A glutamine on one of the target's helices sits at the centre of this site, within reach of all three binding loops of the starting nanobody. The target is an HTH HARE-type domain-containing protein from Methylobacterium. All structures and binding outcomes here are computer predictions, not measurements.

Target sequence: MPEDKPFVVEGYEVPTRIVDAAMQEIGSRSGFRAGEIQAFLVESGVPTAAVDPKYGPWGPANRIADRLLQRARRAGLIEYRKGLWHRRPSAGARTAAGT

Starting nanobody: QVQLVESGGGLVQPGGSLRLSCAASGFTISRANMGWYRQAPGKQRELVARFGTIGFKEYADSVKGRFTISGDNAKNTVYLQMNSLKPEDTAVYYCNAVIVRRGRGPSFEEYWGQGTQVTVSS

This is the structural model for those sequences.
Amino acid sequence: MPEDKPFVVEGYEVPTRIVDAAMQEIGSRSGFRAGEIQAFLVESGVPTAAVDPKYGPWGPANRIADRLLQRARRAGLIEYRKGLWHRRPSAGARTAAGT
Amino acid sequence: QVQLVESGGGLVQPGGSLRLSCAASGFTISRANMGWYRQAPGKQRELVARFGTIGFKEYADSVKGRFTISGDNAKNTVYLQMNSLKPEDTAVYYCNAVIVRRGRGPSFEEYWGQGTQVTVSS
Repeated sequence: MPEDKPFVVEGYEVPTRIVDAAMQEIGSRSGFRAGEIQAFLVESGVPTAAVDPKYGPWGPANRIADRLLQRARRAGLIEYRKGLWHRRPSAGARTAAGT
Repeated sequence: QVQLVESGGGLVQPGGSLRLSCAASGFTISRANMGWYRQAPGKQRELVARFGTIGFKEYADSVKGRFTISGDNAKNTVYLQMNSLKPEDTAVYYCNAVIVRRGRGPSFEEYWGQGTQVTVSS
């Protein structure tokens, strides 16, 4: 399955549960900044110090957030507008059948 | 097939309490970001409360301290306990689920219930 491939950013292998949780946050928020996803990643356990110092002194949350936001944008799920990320109007909305 | 069925709405006096329920079927709530949104006539839908798969919770500023979101995985049901109700809480309340699919690329599945009316008489 394509989603079984490890997601490694700046030497840090991101746990699948964190990737999924971050994508669910991206899909659940309205009008948000990338920094909100970065903060969520750190709160979820992404290191704040470098895992591999060849990528600089800081942990990978910025790059992880960017990769996930771009992945969602390329899939047509979100768009960047007036300084904020937004759900696209046609993305994913469904009404559950009521009975 | 996915269903979200809200219940527990009604008419209540200011200062009163209500408990909304959202019974989910077709998926396990522990695998979704579950939430409550509301929409008053002529206004845009707004977030009330939500929680995610790893325990993150968020509340609108206008309801903090008065509303509590919770889940019961055994009943596959999400609740919204609403205390100290005010007329401005009058709205249709919707249950929401966001599920990330894996596969040929990332996708979001988002589901909404039909809503339950909450009316707080002034």

Numbering runs sequentially along each chain, not by an antibody scheme. The glutamine is target Q24, with polar E25, S28 and R29 nearby. The binder's CDR2 covers target A21, F40 and S44, while CDR3 lies across target M23, G27 and L77 and reaches R87. Every substitution is made in the template, the best binder so far.

What's the likely effect of R to A at position 50, R to T at position 102 and F to S at position 108?

Prediction: Likely a large loss in binding. In the template, R50 and R102 form salt bridges with target E25 and D20, and F108 rests against target M23, I26, G27 and L77. The smaller replacements remove both charges and the ring, but no reliable pose emerges to show which matters.

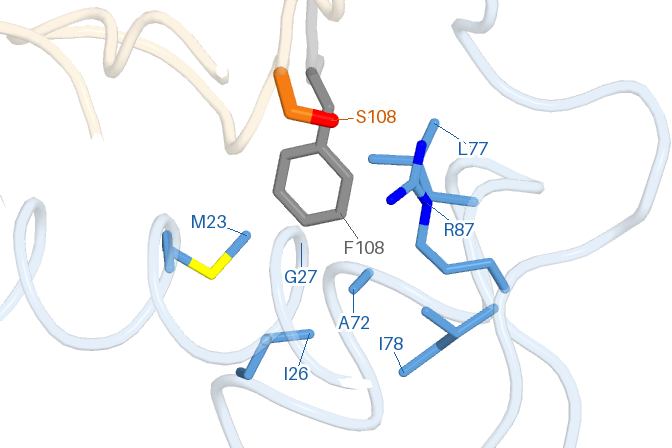
F to S at position 108, overlaid on the template's pose near target M23, I26 and L77, with the old side chain gray, the new one orange and target residues blue. Here and below, any dashes link polar atoms that lie close in one sampled model; the description keeps to bonds found in a majority of the models.

Would dropping I to T at position 54 mean missing a better binder?

Prediction: No, it should bind about the same. In CDR2, I54 lies against target A21, F40 and S44, which threonine only grazes. Close packing here seems dispensable, and the template stays.

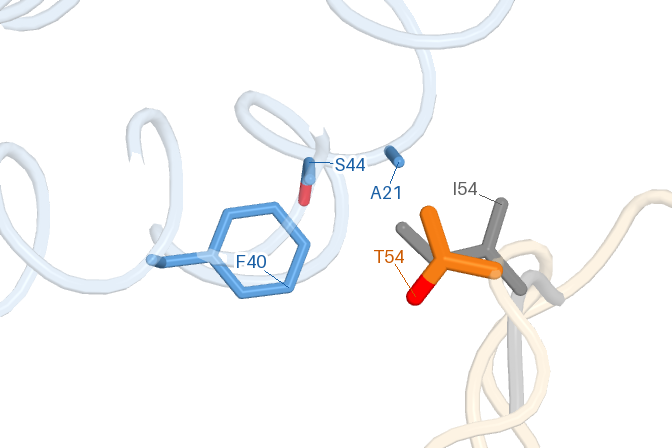
I to T at position 54, beside target A21, F40 and S44.

Would P to Y at position 106 with E to Y at position 110 bind better or worse than the template?

Prediction: Worse. Template P106 contacts target M23 and R71, while E110 makes a salt bridge to target R87 and a backbone hydrogen bond to R94. The design cannot be placed confidently, so either the lost charge or the added bulk in CDR3 could be responsible.

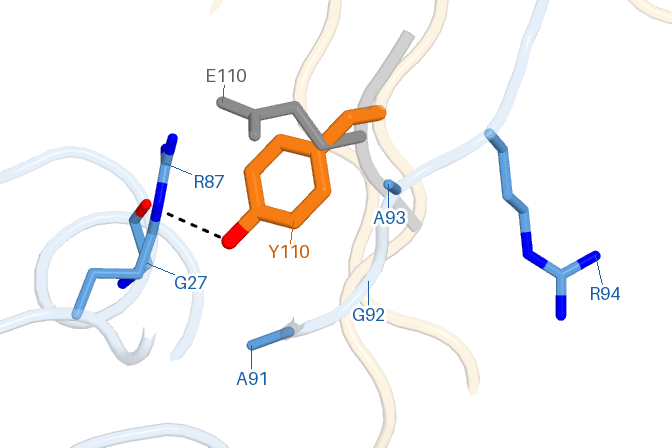
E to Y at position 110, near target R87 and R94.

What should we expect from T to I at position 53 with G to T at position 103?

Prediction: Likely no real change. Binder position 53 trades a hydrogen bond to target Q24 for packing against D20, A21 and Q24, perhaps an even exchange. Binder T103 brushes target E3, where glycine has no lasting contact. Neither substitution is kept.

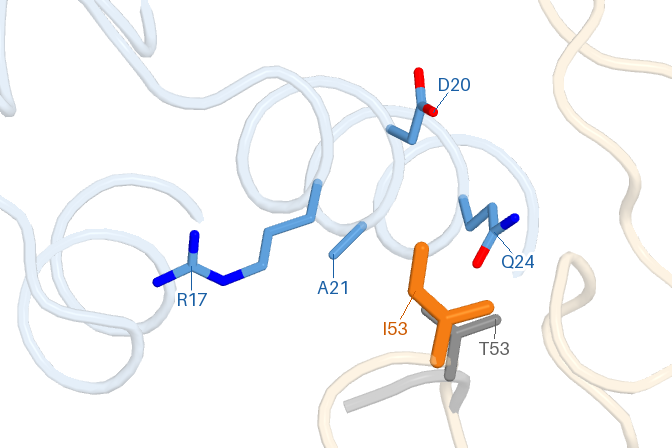
T to I at position 53, beside target D20, A21 and Q24.

Suppose we leave out R to Y at position 50. Do we miss a better binder?

Prediction: No, predicted binding falls sharply. Binder R50 pairs with target E25, though close to the like charge of target R29. With tyrosine there is no dependable pose. A rigid ring may fit this polar spot poorly, so the lost salt bridge need not be the cause.

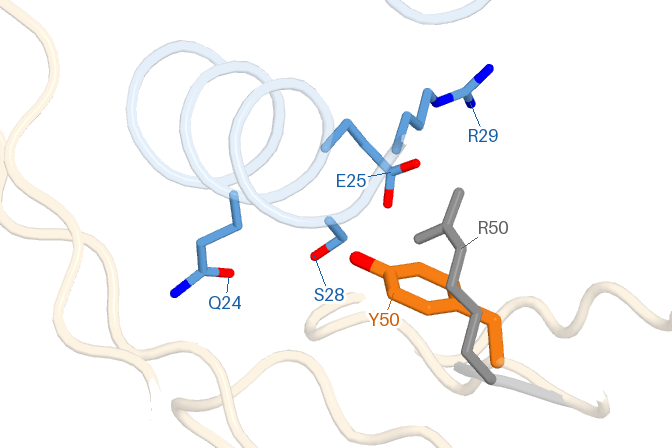
R to Y at position 50, overlaid on the template's pose near target E25 and R29.

Would I to L at position 54 bind better or worse than the template?

Prediction: Better, and it becomes the template. Leucine keeps isoleucine's contact with target A21 but leaves F40 and S44, while binder N33 gains packing against target S28. The different branching may let the loops settle, though the contacts do not clearly explain the gain.

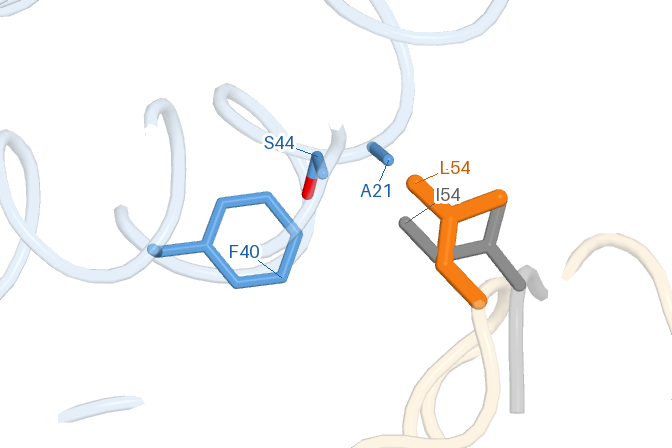
I to L at position 54, with target A21, F40 and S44.

What's the likely effect of F to R at position 108?

Prediction: Likely a gain in binding, so R108 is carried forward. In this template, the CDR3 phenylalanine sits against target I26, G27, L77 and R87. Arginine still leans on target L77 and R87 and adds hydrogen bonds to the backbone of G27, L77 and R88, apparently outweighing repulsion from R87. Binder V98 and R102 also gain packing against target S28 and D20, respectively.

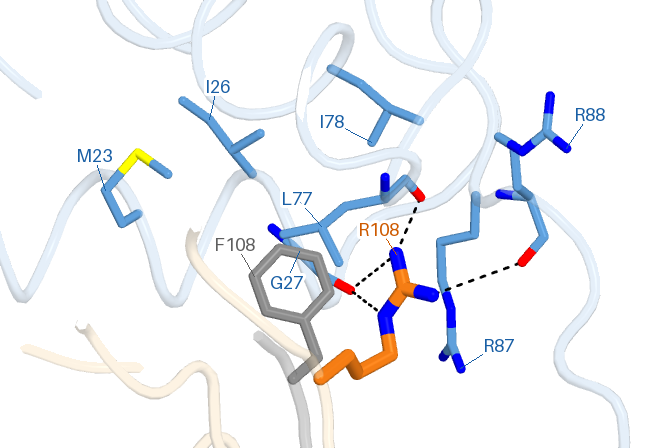
F to R at position 108, among target G27, L77, R87 and R88.

Would skipping V to L at position 100 with P to L at position 106 mean missing a better binder?

Prediction: Yes, it should bind better, and both join the template. The longer L100 keeps valine's contacts with target M23, Q24 and G27 and also reaches L77. Binder L106 retains target A75 and L77 but gives up M23 and R71. Fuller nonpolar cover of target L77 may help, but contacts shift in all three loops, and neither leucine is tested alone.

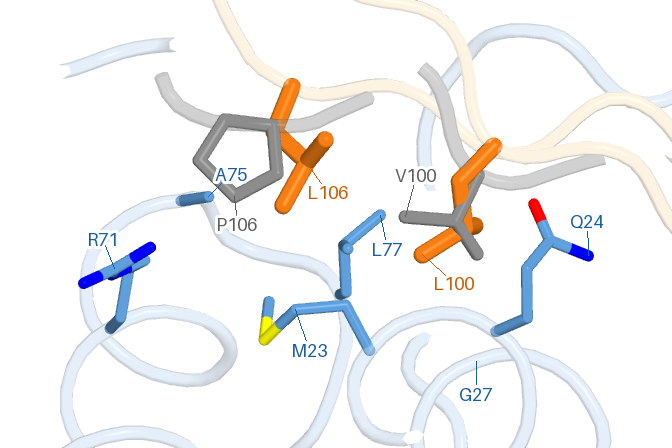
V to L at position 100 and P to L at position 106, near target M23, Q24, A75 and L77.

Would R to Q at position 50 bind better or worse than the template?

Prediction: Neither; about the same, so R50 stays. Glutamine hardly reaches target E25, giving up the salt bridge, but also removes a positive charge beside target R29. The two effects may cancel.

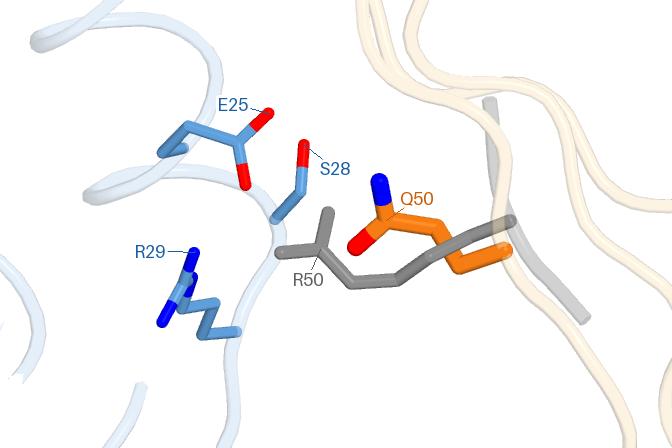
R to Q at position 50, with target E25, S28 and R29.

What is likely to follow from F to I at position 56, E to N at position 58 and S to E at position 107?

Prediction: Likely stronger binding, and all three enter the template. Binder I56 covers target F40, E43 and S44 as phenylalanine does. Binder N58 turns a glancing contact with target R29 into a hydrogen bond, while position 107 still only skims target L77. Elsewhere, binder L54 gains target R17 and I18, and binder R50 loses its salt bridge. The new hydrogen bond may contribute, but the credit belongs to the set.

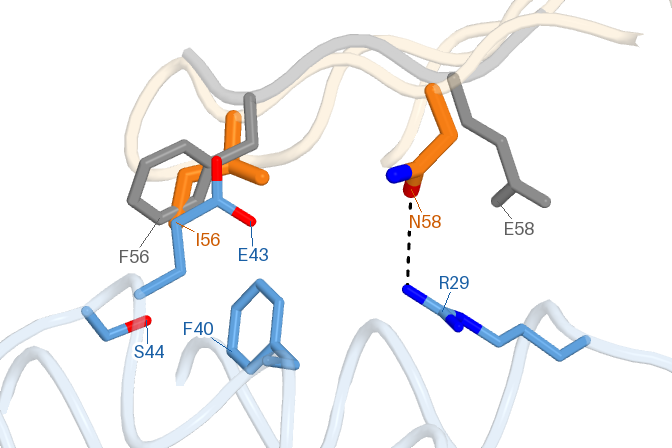
F to I at position 56 and E to N at position 58, with target R29, F40, E43 and S44.

If we drop R to L at position 102, do we miss a better binder?

Prediction: No, expected binding declines. R102 in CDR3 now only grazes target M1 and E3. Leucine settles against target D20, while binder V98 loses a backbone hydrogen bond to target Q24 and binder L100 leaves target G27. A nonpolar group is a poor partner for aspartate and may pull the loop out of place.

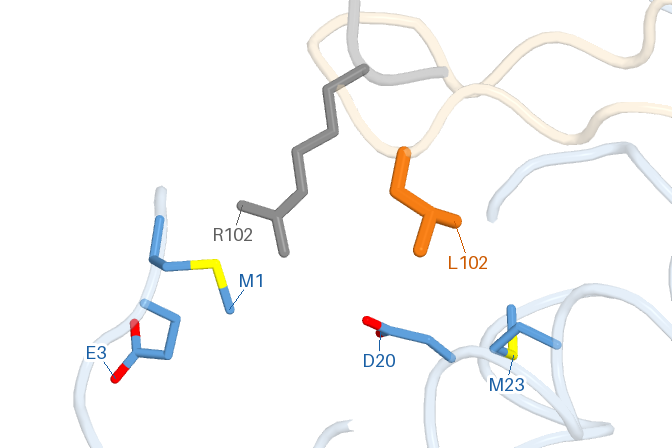
R to L at position 102, near target M1, E3 and D20.

Would N to S at position 33 with R to Y at position 102 bind better or worse than the template?

Prediction: Worse. N33 in CDR1 hydrogen-bonds to target Q24, E25 and S28, whereas the shorter serine reaches only S28. Binder Y102 finds no steady partner, and binder N58 loses its bond to target R29. The thinner polar network is a plausible cause, though the substitutions are not separated.

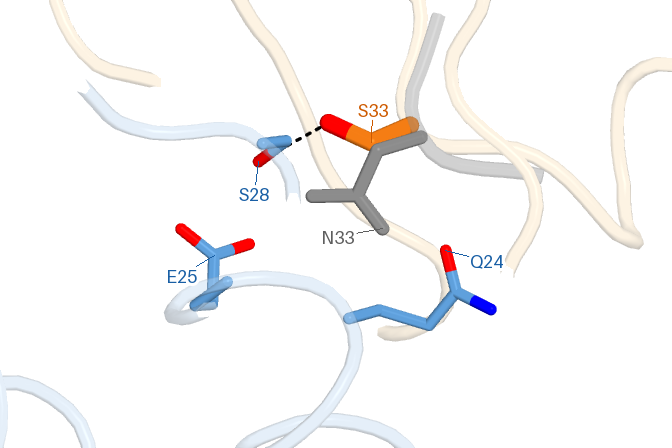
N to S at position 33, facing target Q24, E25 and S28.

What's the likely effect of R to E at position 50, L to R at position 106 and Y to W at position 111?

Prediction: Likely a steep loss in binding. Template R50 lies against target R29, L106 covers target A75 and L77, and Y111 brushes target R94 and A96. The design reverses one charge, puts another at a nonpolar patch and enlarges a ring. Without a trustworthy pose, the cause stays open.

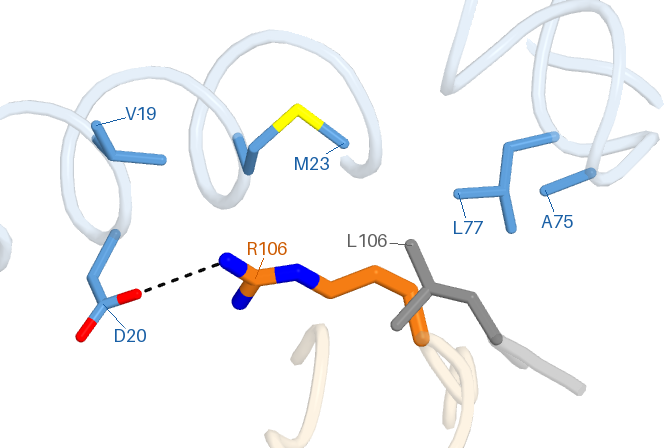
L to R at position 106, near target M23, A75 and L77.

Would passing over Y to H at position 111 cost us a better binder?

Prediction: No, it should bind about the same. Where tyrosine only skims target R94 and A96, histidine rests on A96 and hydrogen-bonds to its backbone. A bond so near the target's chain end may be worth little, and the template keeps Y111.

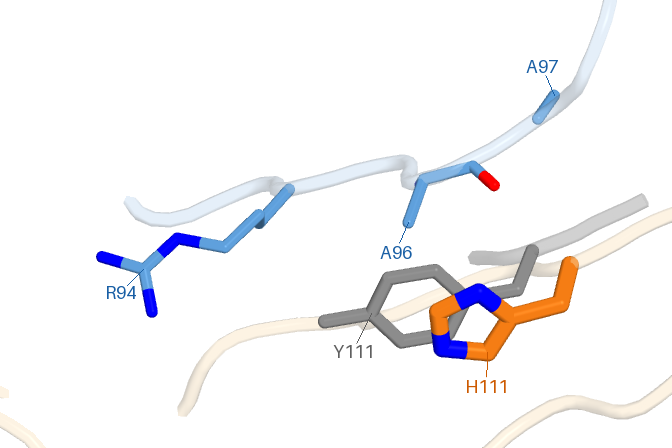
Y to H at position 111, beside target R94, A96 and A97.

Would N to Y at position 33 bind better or worse than the template?

Prediction: Much worse. Tyrosine still touches target Q24, E25 and S28, but of asparagine's hydrogen bonds it keeps only that to E25. Binder L54 loses target R17 and I18, and binder L100 loses target L77, suggesting that the ring props the surfaces apart.

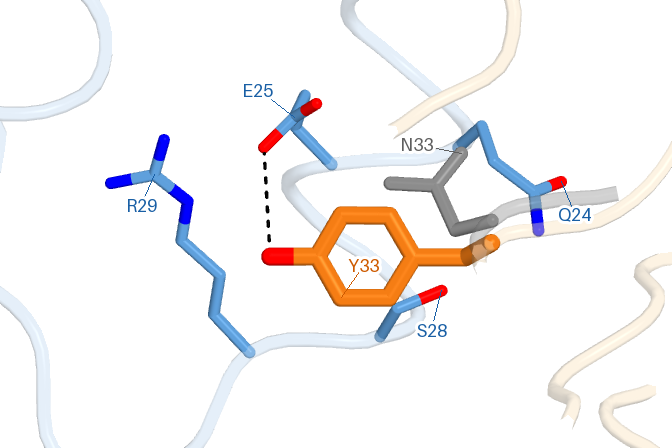
N to Y at position 33, facing target Q24, E25 and S28.

What should we expect from R to K at position 108?

Prediction: Likely a large loss in binding. Lysine keeps a positive charge near target R87 but loses arginine's packing and its bonds to the backbone of target G27 and L77. A salt bridge from binder R102 to target D20 returns without compensating. Arginine's flat, hydrogen-bonding tip appears to matter more than its charge.

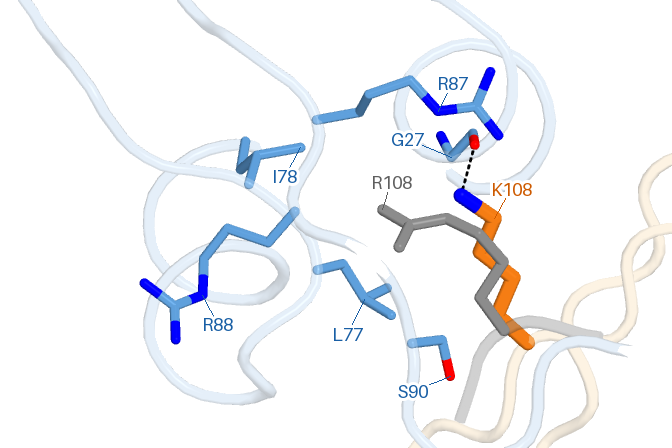
R to K at position 108, among target G27, L77 and R87.

The best design overall carries L54, I56, N58, L100, L106, E107 and R108. It has a confidently modelled interface and is predicted to bind far better than the starting nanobody.

Final nanobody: QVQLVESGGGLVQPGGSLRLSCAASGFTISRANMGWYRQAPGKQRELVARFGTLGIKNYADSVKGRFTISGDNAKNTVYLQMNSLKPEDTAVYYCNAVILRRGRGLEREEYWGQGTQVTVSS

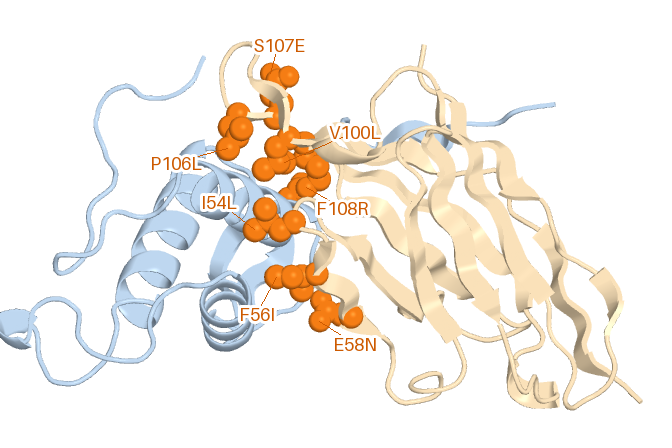
The final complex, with the target pale blue, the binder pale orange and side chains that differ from the start as orange spheres.

The predictions favor a compact polar side chain at binder position 33, where asparagine bonds to target Q24, E25 and S28, and arginine at 108 to engage the target backbone at G27 and L77. Around these they favor aliphatic packing: L54 on target R17, I18 and A21, I56 on target F40, and L100 and L106 around target L77. Binder N58 bonds to target R29, V98 to target Q24, and E110 to target R87 and R94. The evidence for positions 56, 58, 100, 106 and 110 comes only from combined substitutions, and V98 is never varied.

The predictions disfavor tyrosine at binder positions 33 and 50, leucine at 102 and lysine at 108. Position 50 tolerates glutamine, so a flexible polar side chain seems to be enough there.